Designing an antibody Fv against a DUF3892 domain protein

The chemical problem at this site is how to grip a polar, mixed-charge surface. A loop rich in basic residues sits among acidic side chains and a few aromatic rings, and a binder must compensate for the water it strips from them. The target is a DUF3892 domain-containing protein from Aquabacterium sp. None of these binders has been made or assayed; all structures and binding effects are predictions.

Target: MSSYLVTEVSWSTHKSRVERIKWAPIAAPINGTVFDGELQVADVNDALAALARGDDVYARRYVDDPQVTPTRLRRVVNKQGHEVLESAEPSHPLTDLPEF

Starting Fv: VH: QVQLQQSGGGLVQPGGSMKIFCAASGFSFSTNSADWVRQSPEKGLEWVAEIGSDSLYGETYYAESVKGRFTITRDDSKSRMSLQMNSLRAEDTGIYYCSGKKDSPYYWGQGTTVTVSS VL: DIQLTQTPLSLPVSLGDQASISCRSSQSYSKNGRKIYIHWYLQKPGQSPKLLIYKTSNRVSGVPDRFSGSGSGTDFTLKISSVEAEDLGVYFCSQDLFPITFGGGTKLEIK

Structure prediction before any mutation:
Amino acid sequence: MSSYLVTEVSWSTHKSRVERIKWAPIAAPINGTVFDGELQVADVNDALAALARGDDVYARRYVDDPQVTPTRLRRVVNKQGHEVLESAEPSHPLTDLPEF
Amino acid sequence: QVQLQQSGGGLVQPGGSMKIFCAASGFSFSTNSADWVRQSPEKGLEWVAEIGSDSLYGETYYAESVKGRFTITRDDSKSRMSLQMNSLRAEDTGIYYCSGKKDSPYYWGQGTTVTVSS
Amino acid sequence: DIQLTQTPLSLPVSLGDQASISCRSSQSYSKNGRKIYIHWYLQKPGQSPKLLIYKTSNRVSGVPDRFSGSGSGTDFTLKISSVEAEDLGVYFCSQDLFPITFGGGTKLEIK
């Protein structure tokens, strides 16, 4: 079981959902955590696959408190029956992340 | 180097049909969503349709003015996107461009003229 | 839909003049809270639009540094510090939140 932190997102041209992410594995689910690897650009399906395996995927929170818990992400099935990446915390949506 | 090469187009009567094509090199429709945009003197540049990448399950979207009449498709084995246009109207006349985003910058094809006239 | 209003519609200049083109959006964010970014294109007669500036201020590689983009919120500007003959044509702003929309264009032309 692994944990990953997403720092940035790239939206589809339709702009309705995340298509690509920048992420890396992490040792601890804290916002100021040290990465256990390099930040890499990946397809959103890599995060969805990680979640399907039972790994945890978080979104970075851009606040001046490294001890804060980063935002948990989840798989959601949309109205077309497709899996999408979504924040599990409505107060901290994926629109809070920087776009690349 | 990204290139989007268009083909098809020409003159068609109202009520007729036409298919136009966009062939890509250096750009893959399976990994990047792509669009059709048309240009006319009356309406300027107007978005027409989009087809999603594989991570978006190839979902399609249409402008309300063309919904039900136009169908966007792609053939990844030929590196090609197509727009089937049915029940054409005079207001569909214009230059049709394919466009795609790879990371941040947009790339455009050279344009294909579609003229709907008696 | 996000409307983009360009001004002026026509901008007559002499070579060497500074030119400034405005794009105003009807919204500063999408329904789901995503920020608006403006892209700038130049279209010369008989050609497709060519991207000059993406995400408001980033010059495409090979675009001369006399072109600059700026703005935030609903107000965005393209500036040309010293107009050259190859800069003449029609400039469009666009935004790529769904649905993609374009400004009406600004024709940069010689007085």

HC and LC mark the binder's heavy and light chains, each numbered sequentially, and residues without a chain label belong to the target. Each mutant is built on and compared with the parent, the best design so far.

1. Changing HC S to T at position 33 (CDR-H1) and LC R to W at position 34 (CDR-L1) is predicted to be harmful. HC S33 only grazes T13 and E19, but LC R34 packs against W11, K15 and T95, hydrogen-bonds to the K15 backbone and forms a salt bridge with E99. The mutant has no reliable pose. Tryptophan would avoid the like-charge clash with K15, but it cannot supply the salt bridge.

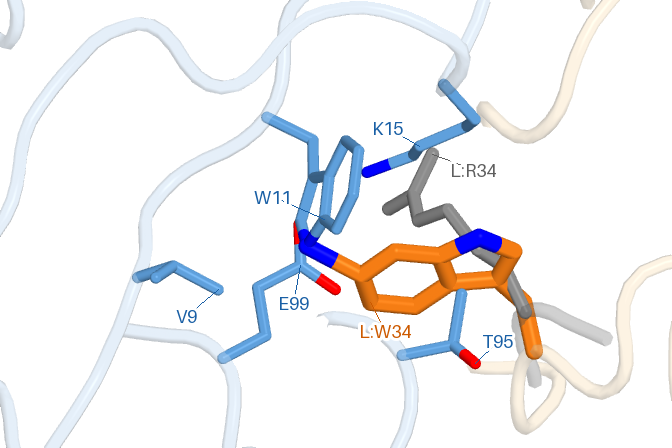
LC R34W near V9, W11, K15, T95 and E99, with the old side chain gray, the new one orange and target residues blue. Dashes in these pictures mark polar contacts in a single prediction; the discussion ignores those that don't recur across predictions.

2. With HC T to I at position 31 (CDR-H1) and HC L to F at position 56 (CDR-H2), predicted binding is weaker. HC T31 is peripheral to E19 and R20, while HC L56 rests on S12, R17 and E19. A rigid ring may fit there less well than leucine, though the mutant's placement is too uncertain to tell.

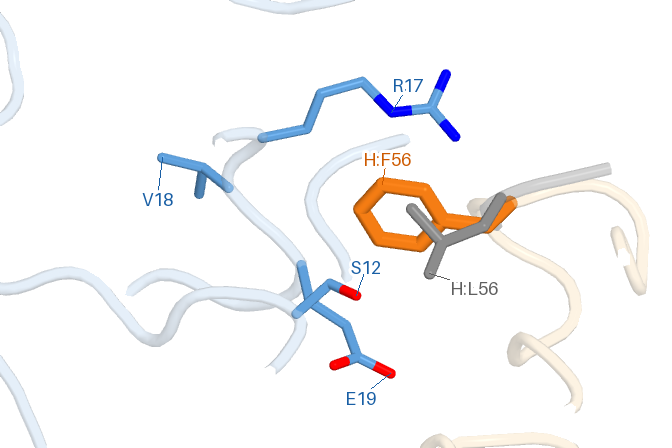
HC L56F beside S12, R17, V18 and E19.

3. LC R to W at position 34, together with LC L to Y at position 97 (CDR-L3), is expected to reduce affinity. Both original side chains lie against K15, and no dependable pose emerges with aromatics in their place. The E99 salt bridge is again a plausible loss.

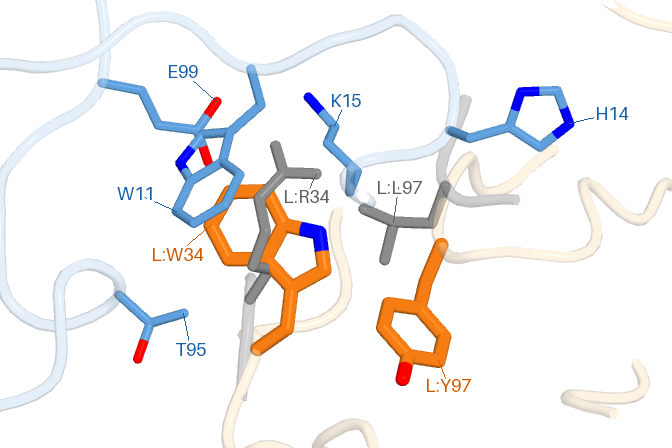
LC R34W and L97Y with W11, H14, K15, T95 and E99.

4. The mutant with HC Y to L at position 57 (CDR-H2) and LC N to T at position 32 (CDR-L1) is expected to be a weaker binder. HC Y57 packs against H82, whereas LC N32 only brushes K15 and T95. The new binding mode is unresolved, but leucine may be a poorer partner for histidine than a flat ring.

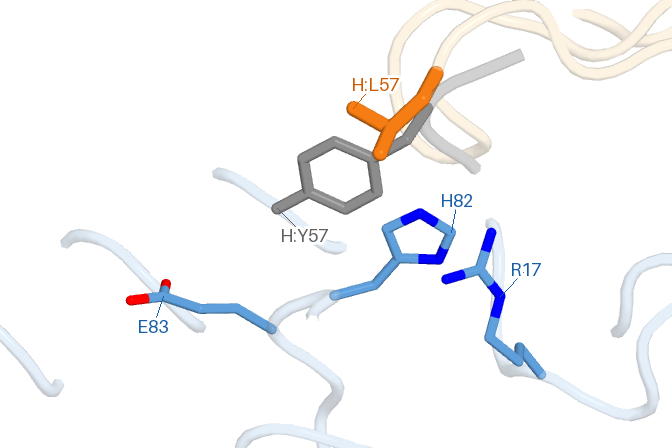
HC Y57L near R17, H82 and E83.

5. Substituting HC Y to E at position 57 and LC R to K at position 34 is predicted to impair binding. The mutant cannot be placed with confidence. Glutamate removes the ring from H82 and puts negative charge near E83. Lysine keeps its charge but lacks arginine's flat guanidinium group, which may matter beside W11. Either could be responsible.

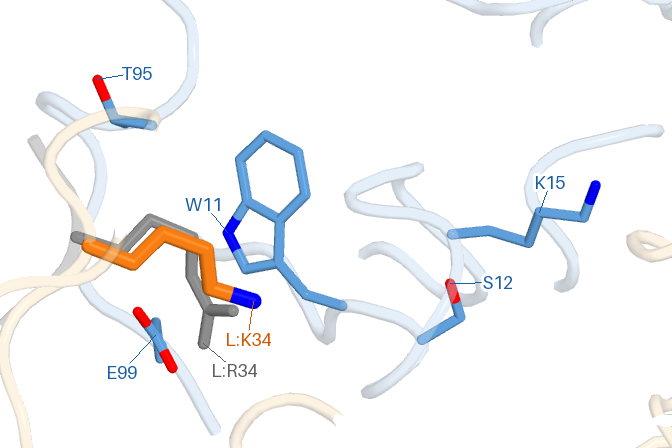
LC R34K among W11, S12, K15, T95 and E99.

6. HC G to E at position 52 and HC S to A at position 55, both in CDR-H2, are predicted to be helpful, and this mutant becomes the parent. Glycine has no steady contact, while glutamate lightly touches S12, H14, K15 and R17, where negative charge plausibly suits the basic loop. Alanine turns serine's loose approach to E19, D43, V44 and N45 into packing against D43. LC N32 also gains a hydrogen bond to the S16 backbone, although HC E59 loses its salt bridge with R17. Neither substitution can be credited alone.

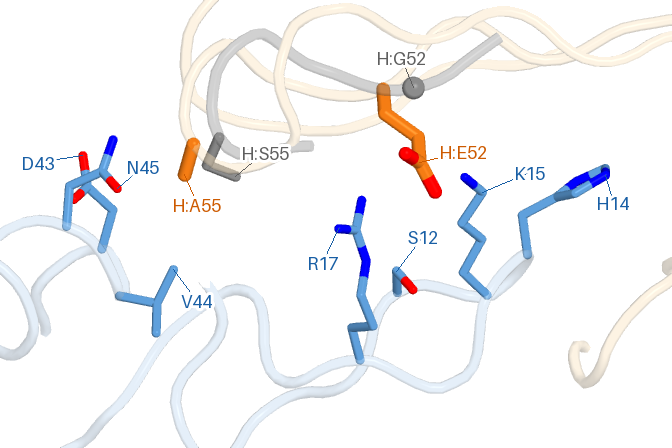
HC G52E and S55A with S12, H14, K15, R17, D43, V44 and N45.

7. Predicted binding is much weaker with HC N to Q at position 32 (CDR-H1) and LC R to W at position 34. In the parent, HC N32 hydrogen-bonds to R20, and LC R34 engages W11 and E99. The longer amide may misalign the hydrogen bond while tryptophan removes the charge pair, but there is no trustworthy pose to confirm this.

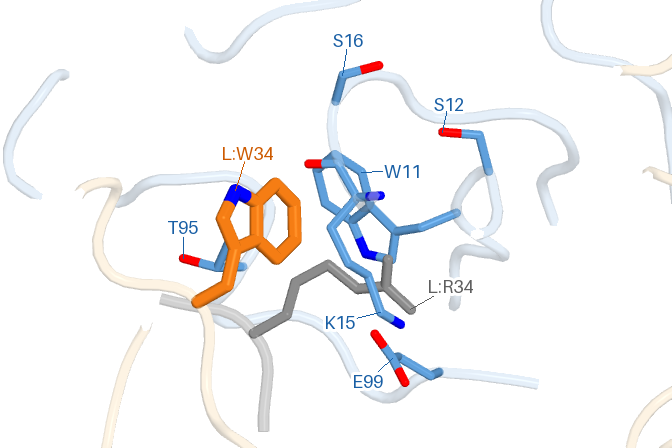
LC R34W near W11, S12, K15, S16, T95 and E99.

8. HC N to Y at position 32, combined with LC F to Q at position 98 (CDR-L3), is expected to enhance affinity, so both are carried forward. Tyrosine replaces the hydrogen bond to R20 with packing, and aromatic faces generally suit arginine. Glutamine gives up phenylalanine's contact with H14 but keeps the backbone-to-backbone hydrogen bond with T13. Hydrogen bonds from HC Y61 to K15 and from LC N32 to the S16 backbone also go, so the contacts only partly explain the gain.

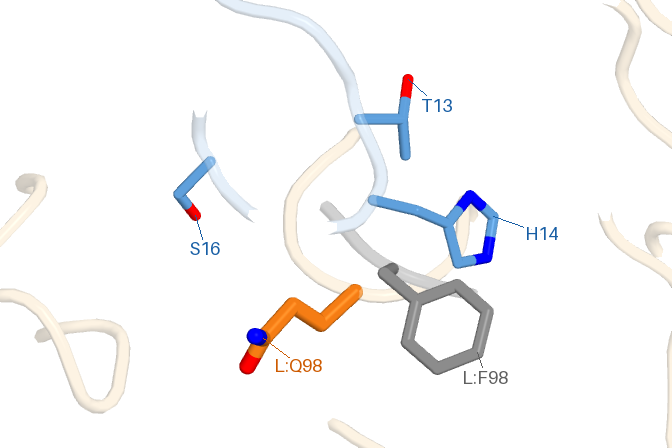
LC F98Q beside T13, H14 and S16.

9. Changing HC Y to W at position 32 and LC N to Q at position 32 is predicted to be harmful. Glutamine keeps a hydrogen bond to S16 and adds packing there. Tryptophan, however, makes only glancing contact with R20, and HC D103 in CDR-H3 loses its salt bridge to that arginine. The losses at R20 probably outweigh the gain at S16.

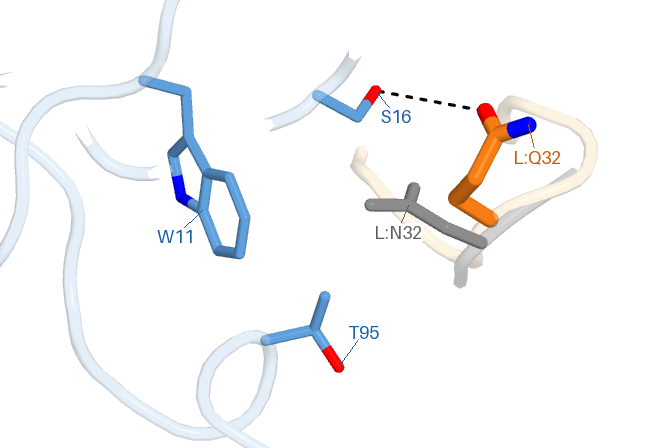
LC N32Q with W11, S16 and T95.

10. The mutant with HC Y to R at position 57 and LC R to S at position 34 is expected to be a much weaker binder. Here HC Y57 packs on H82 and hydrogen-bonds to the E83 backbone, while LC R34 contacts W11, the S12 backbone and E99. No convincing pose remains. Serine is too short to span those partners, and arginine may not reproduce tyrosine's fit.

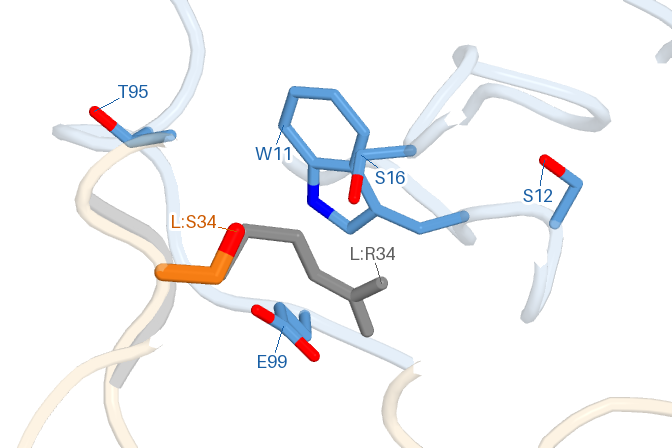
LC R34S overlaid on the parent's pose, with W11, S12, S16, T95 and E99.

11. On its own, HC Y to W at position 32 is expected to reduce affinity. Tryptophan does pack against R20 this time, yet the HC D103 salt bridge disappears again, along with HC A55 packing on D43 and the HC E59 hydrogen bond to H82. The larger ring seems to disturb the surrounding fit, which could also account for mutant 9.

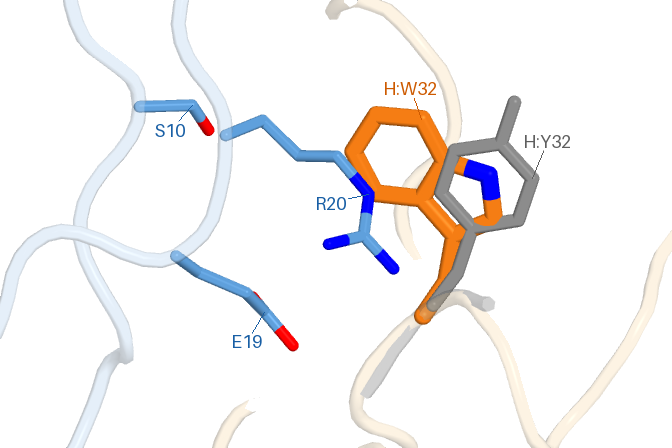
HC Y32W near S10, E19 and R20.

12. LC R to P at position 34 plus LC I to T at position 100 (CDR-L3) is predicted to impair binding severely. The model finds no dependable arrangement. LC I100 only skims T13, so suspicion falls on proline, which cannot reproduce arginine's bonds to S12 and E99 and may distort CDR-L1.

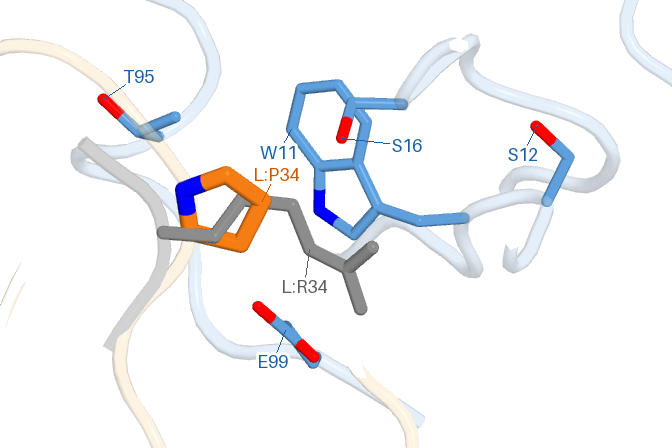
LC R34P superposed on the parent's pose, with W11, S12, S16, T95 and E99.

13. With HC L to G at position 56 and HC D to S at position 103, predicted binding is far weaker. Glycine removes the side chain covering S12, R17 and E19. Serine removes the charge paired with R20, at a position that also packs on F100. Either loss could explain why the pose becomes uncertain.

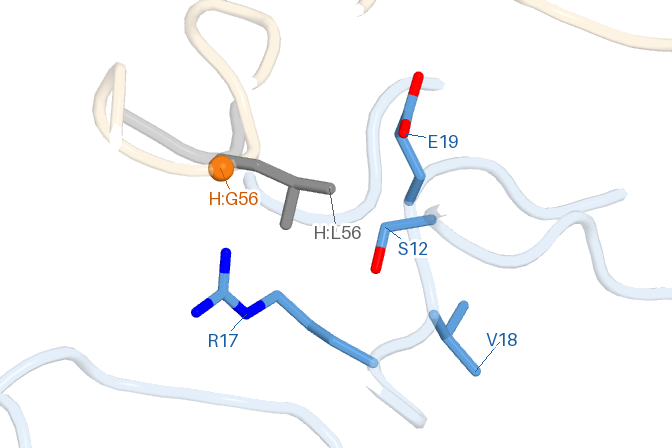
HC L56G beside S12, R17, V18 and E19.

14. The single substitution HC S to K at position 53 (CDR-H2) is predicted to be very harmful. Serine hydrogen-bonds to E19 through both side chain and backbone, whereas the mutant has no credible pose. Lysine looks attractive beside a glutamate, but it is probably too long for this close fit, and R20 is nearby.

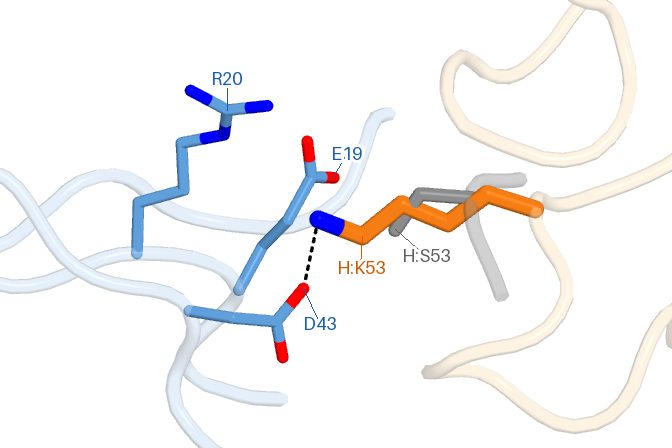
HC S53K with E19, R20 and D43.

15. HC E to Y at position 59 (CDR-H2) and HC K to A at position 101 (CDR-H3) are expected to reduce affinity sharply. In this parent, HC E59 again forms a salt bridge with R17, and it hydrogen-bonds to and packs on H82. HC K101 is marginal to S10 and F100. Losing the carboxylate is the likelier cause, though the mutant's geometry is undetermined.

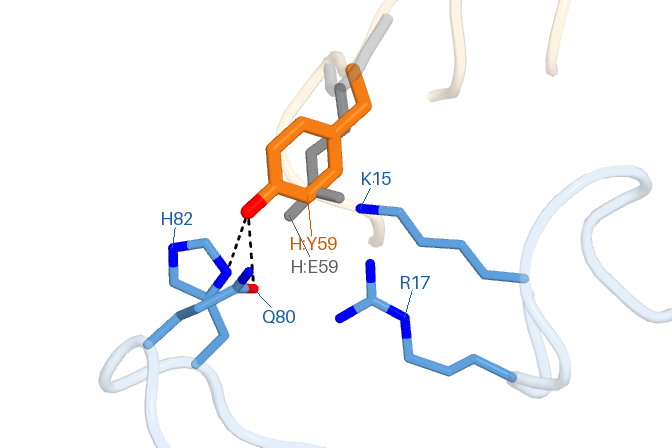
HC E59Y near K15, R17, Q80 and H82.

16. LC P to G at position 99 (CDR-L3) is predicted to improve binding greatly, and it is kept. Proline packs on H14, while glycine makes a backbone-to-backbone hydrogen bond with T13. Glycine has the amide hydrogen and flexibility that proline lacks, which may let the light chain settle closer. LC R34 gains packing on T95, and new hydrogen bonds join LC Y37 to E99 and LC K55 to the F100 backbone. These gains appear to outweigh the lost HC E52 hydrogen bond to S12, HC S53 backbone bond to E19 and HC L56 packing on R17.

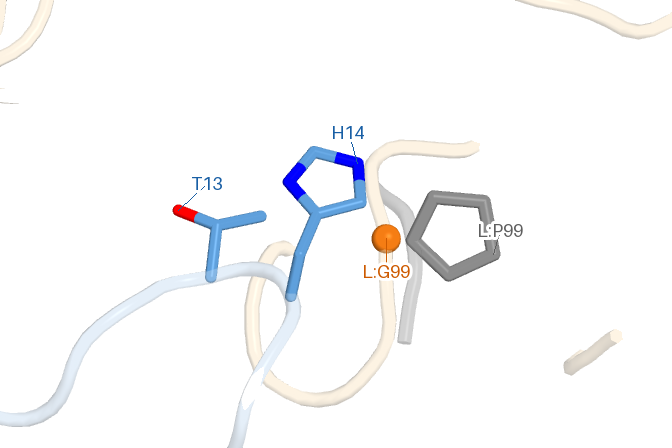
LC P99G beside T13 and H14.

The best design overall is mutant 16, carrying HC N32Y, G52E and S55A with LC F98Q and P99G. Its interface is modelled confidently, and its predicted binding is far stronger than that of the starting Fv.

Final Fv: VH: QVQLQQSGGGLVQPGGSMKIFCAASGFSFSTYSADWVRQSPEKGLEWVAEIESDALYGETYYAESVKGRFTITRDDSKSRMSLQMNSLRAEDTGIYYCSGKKDSPYYWGQGTTVTVSS VL: DIQLTQTPLSLPVSLGDQASISCRSSQSYSKNGRKIYIHWYLQKPGQSPKLLIYKTSNRVSGVPDRFSGSGSGTDFTLKISSVEAEDLGVYFCSQDLQGITFGGGTKLEIK

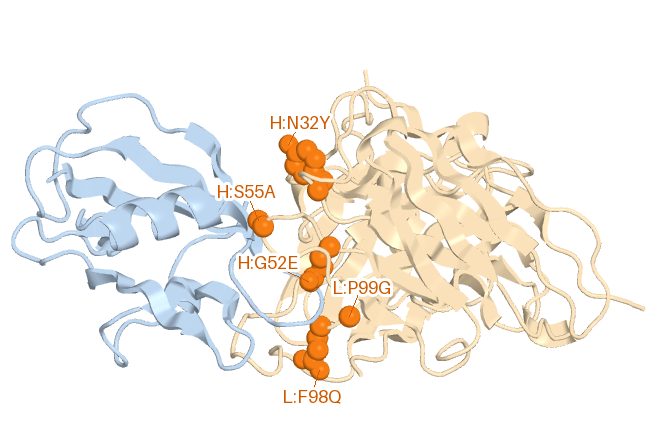
The final complex, with the target pale blue, the binder pale orange and side chains that differ from the start as orange spheres.

For this target, the predictions favor a flexible glycine at LC 99 meeting the T13 backbone, with HC W47, E50 and Y61 gathered around H14. Near E19 they favor a small hydrogen-bonding serine at HC 53 and leucine at HC 56. R20 is best served by tyrosine at HC 32 and aspartate at HC 103. Glutamate at HC 52 and alanine at HC 55 are favored as a pair, as is glutamine at LC 98 with HC Y32.

The predictions also favor keeping arginine at LC 34 for W11 and E99, supported by LC Y37, along with tyrosine at HC 57 for H82. HC E59 looks worth keeping too, although it is not among the final contacts. Replacements at LC 34 and HC 56, 57, 59 and 103 all come with a second substitution, so their individual importance is inferred. The clearest things to avoid are lysine at HC 53, tryptophan at HC 32 and a return to proline at LC 99.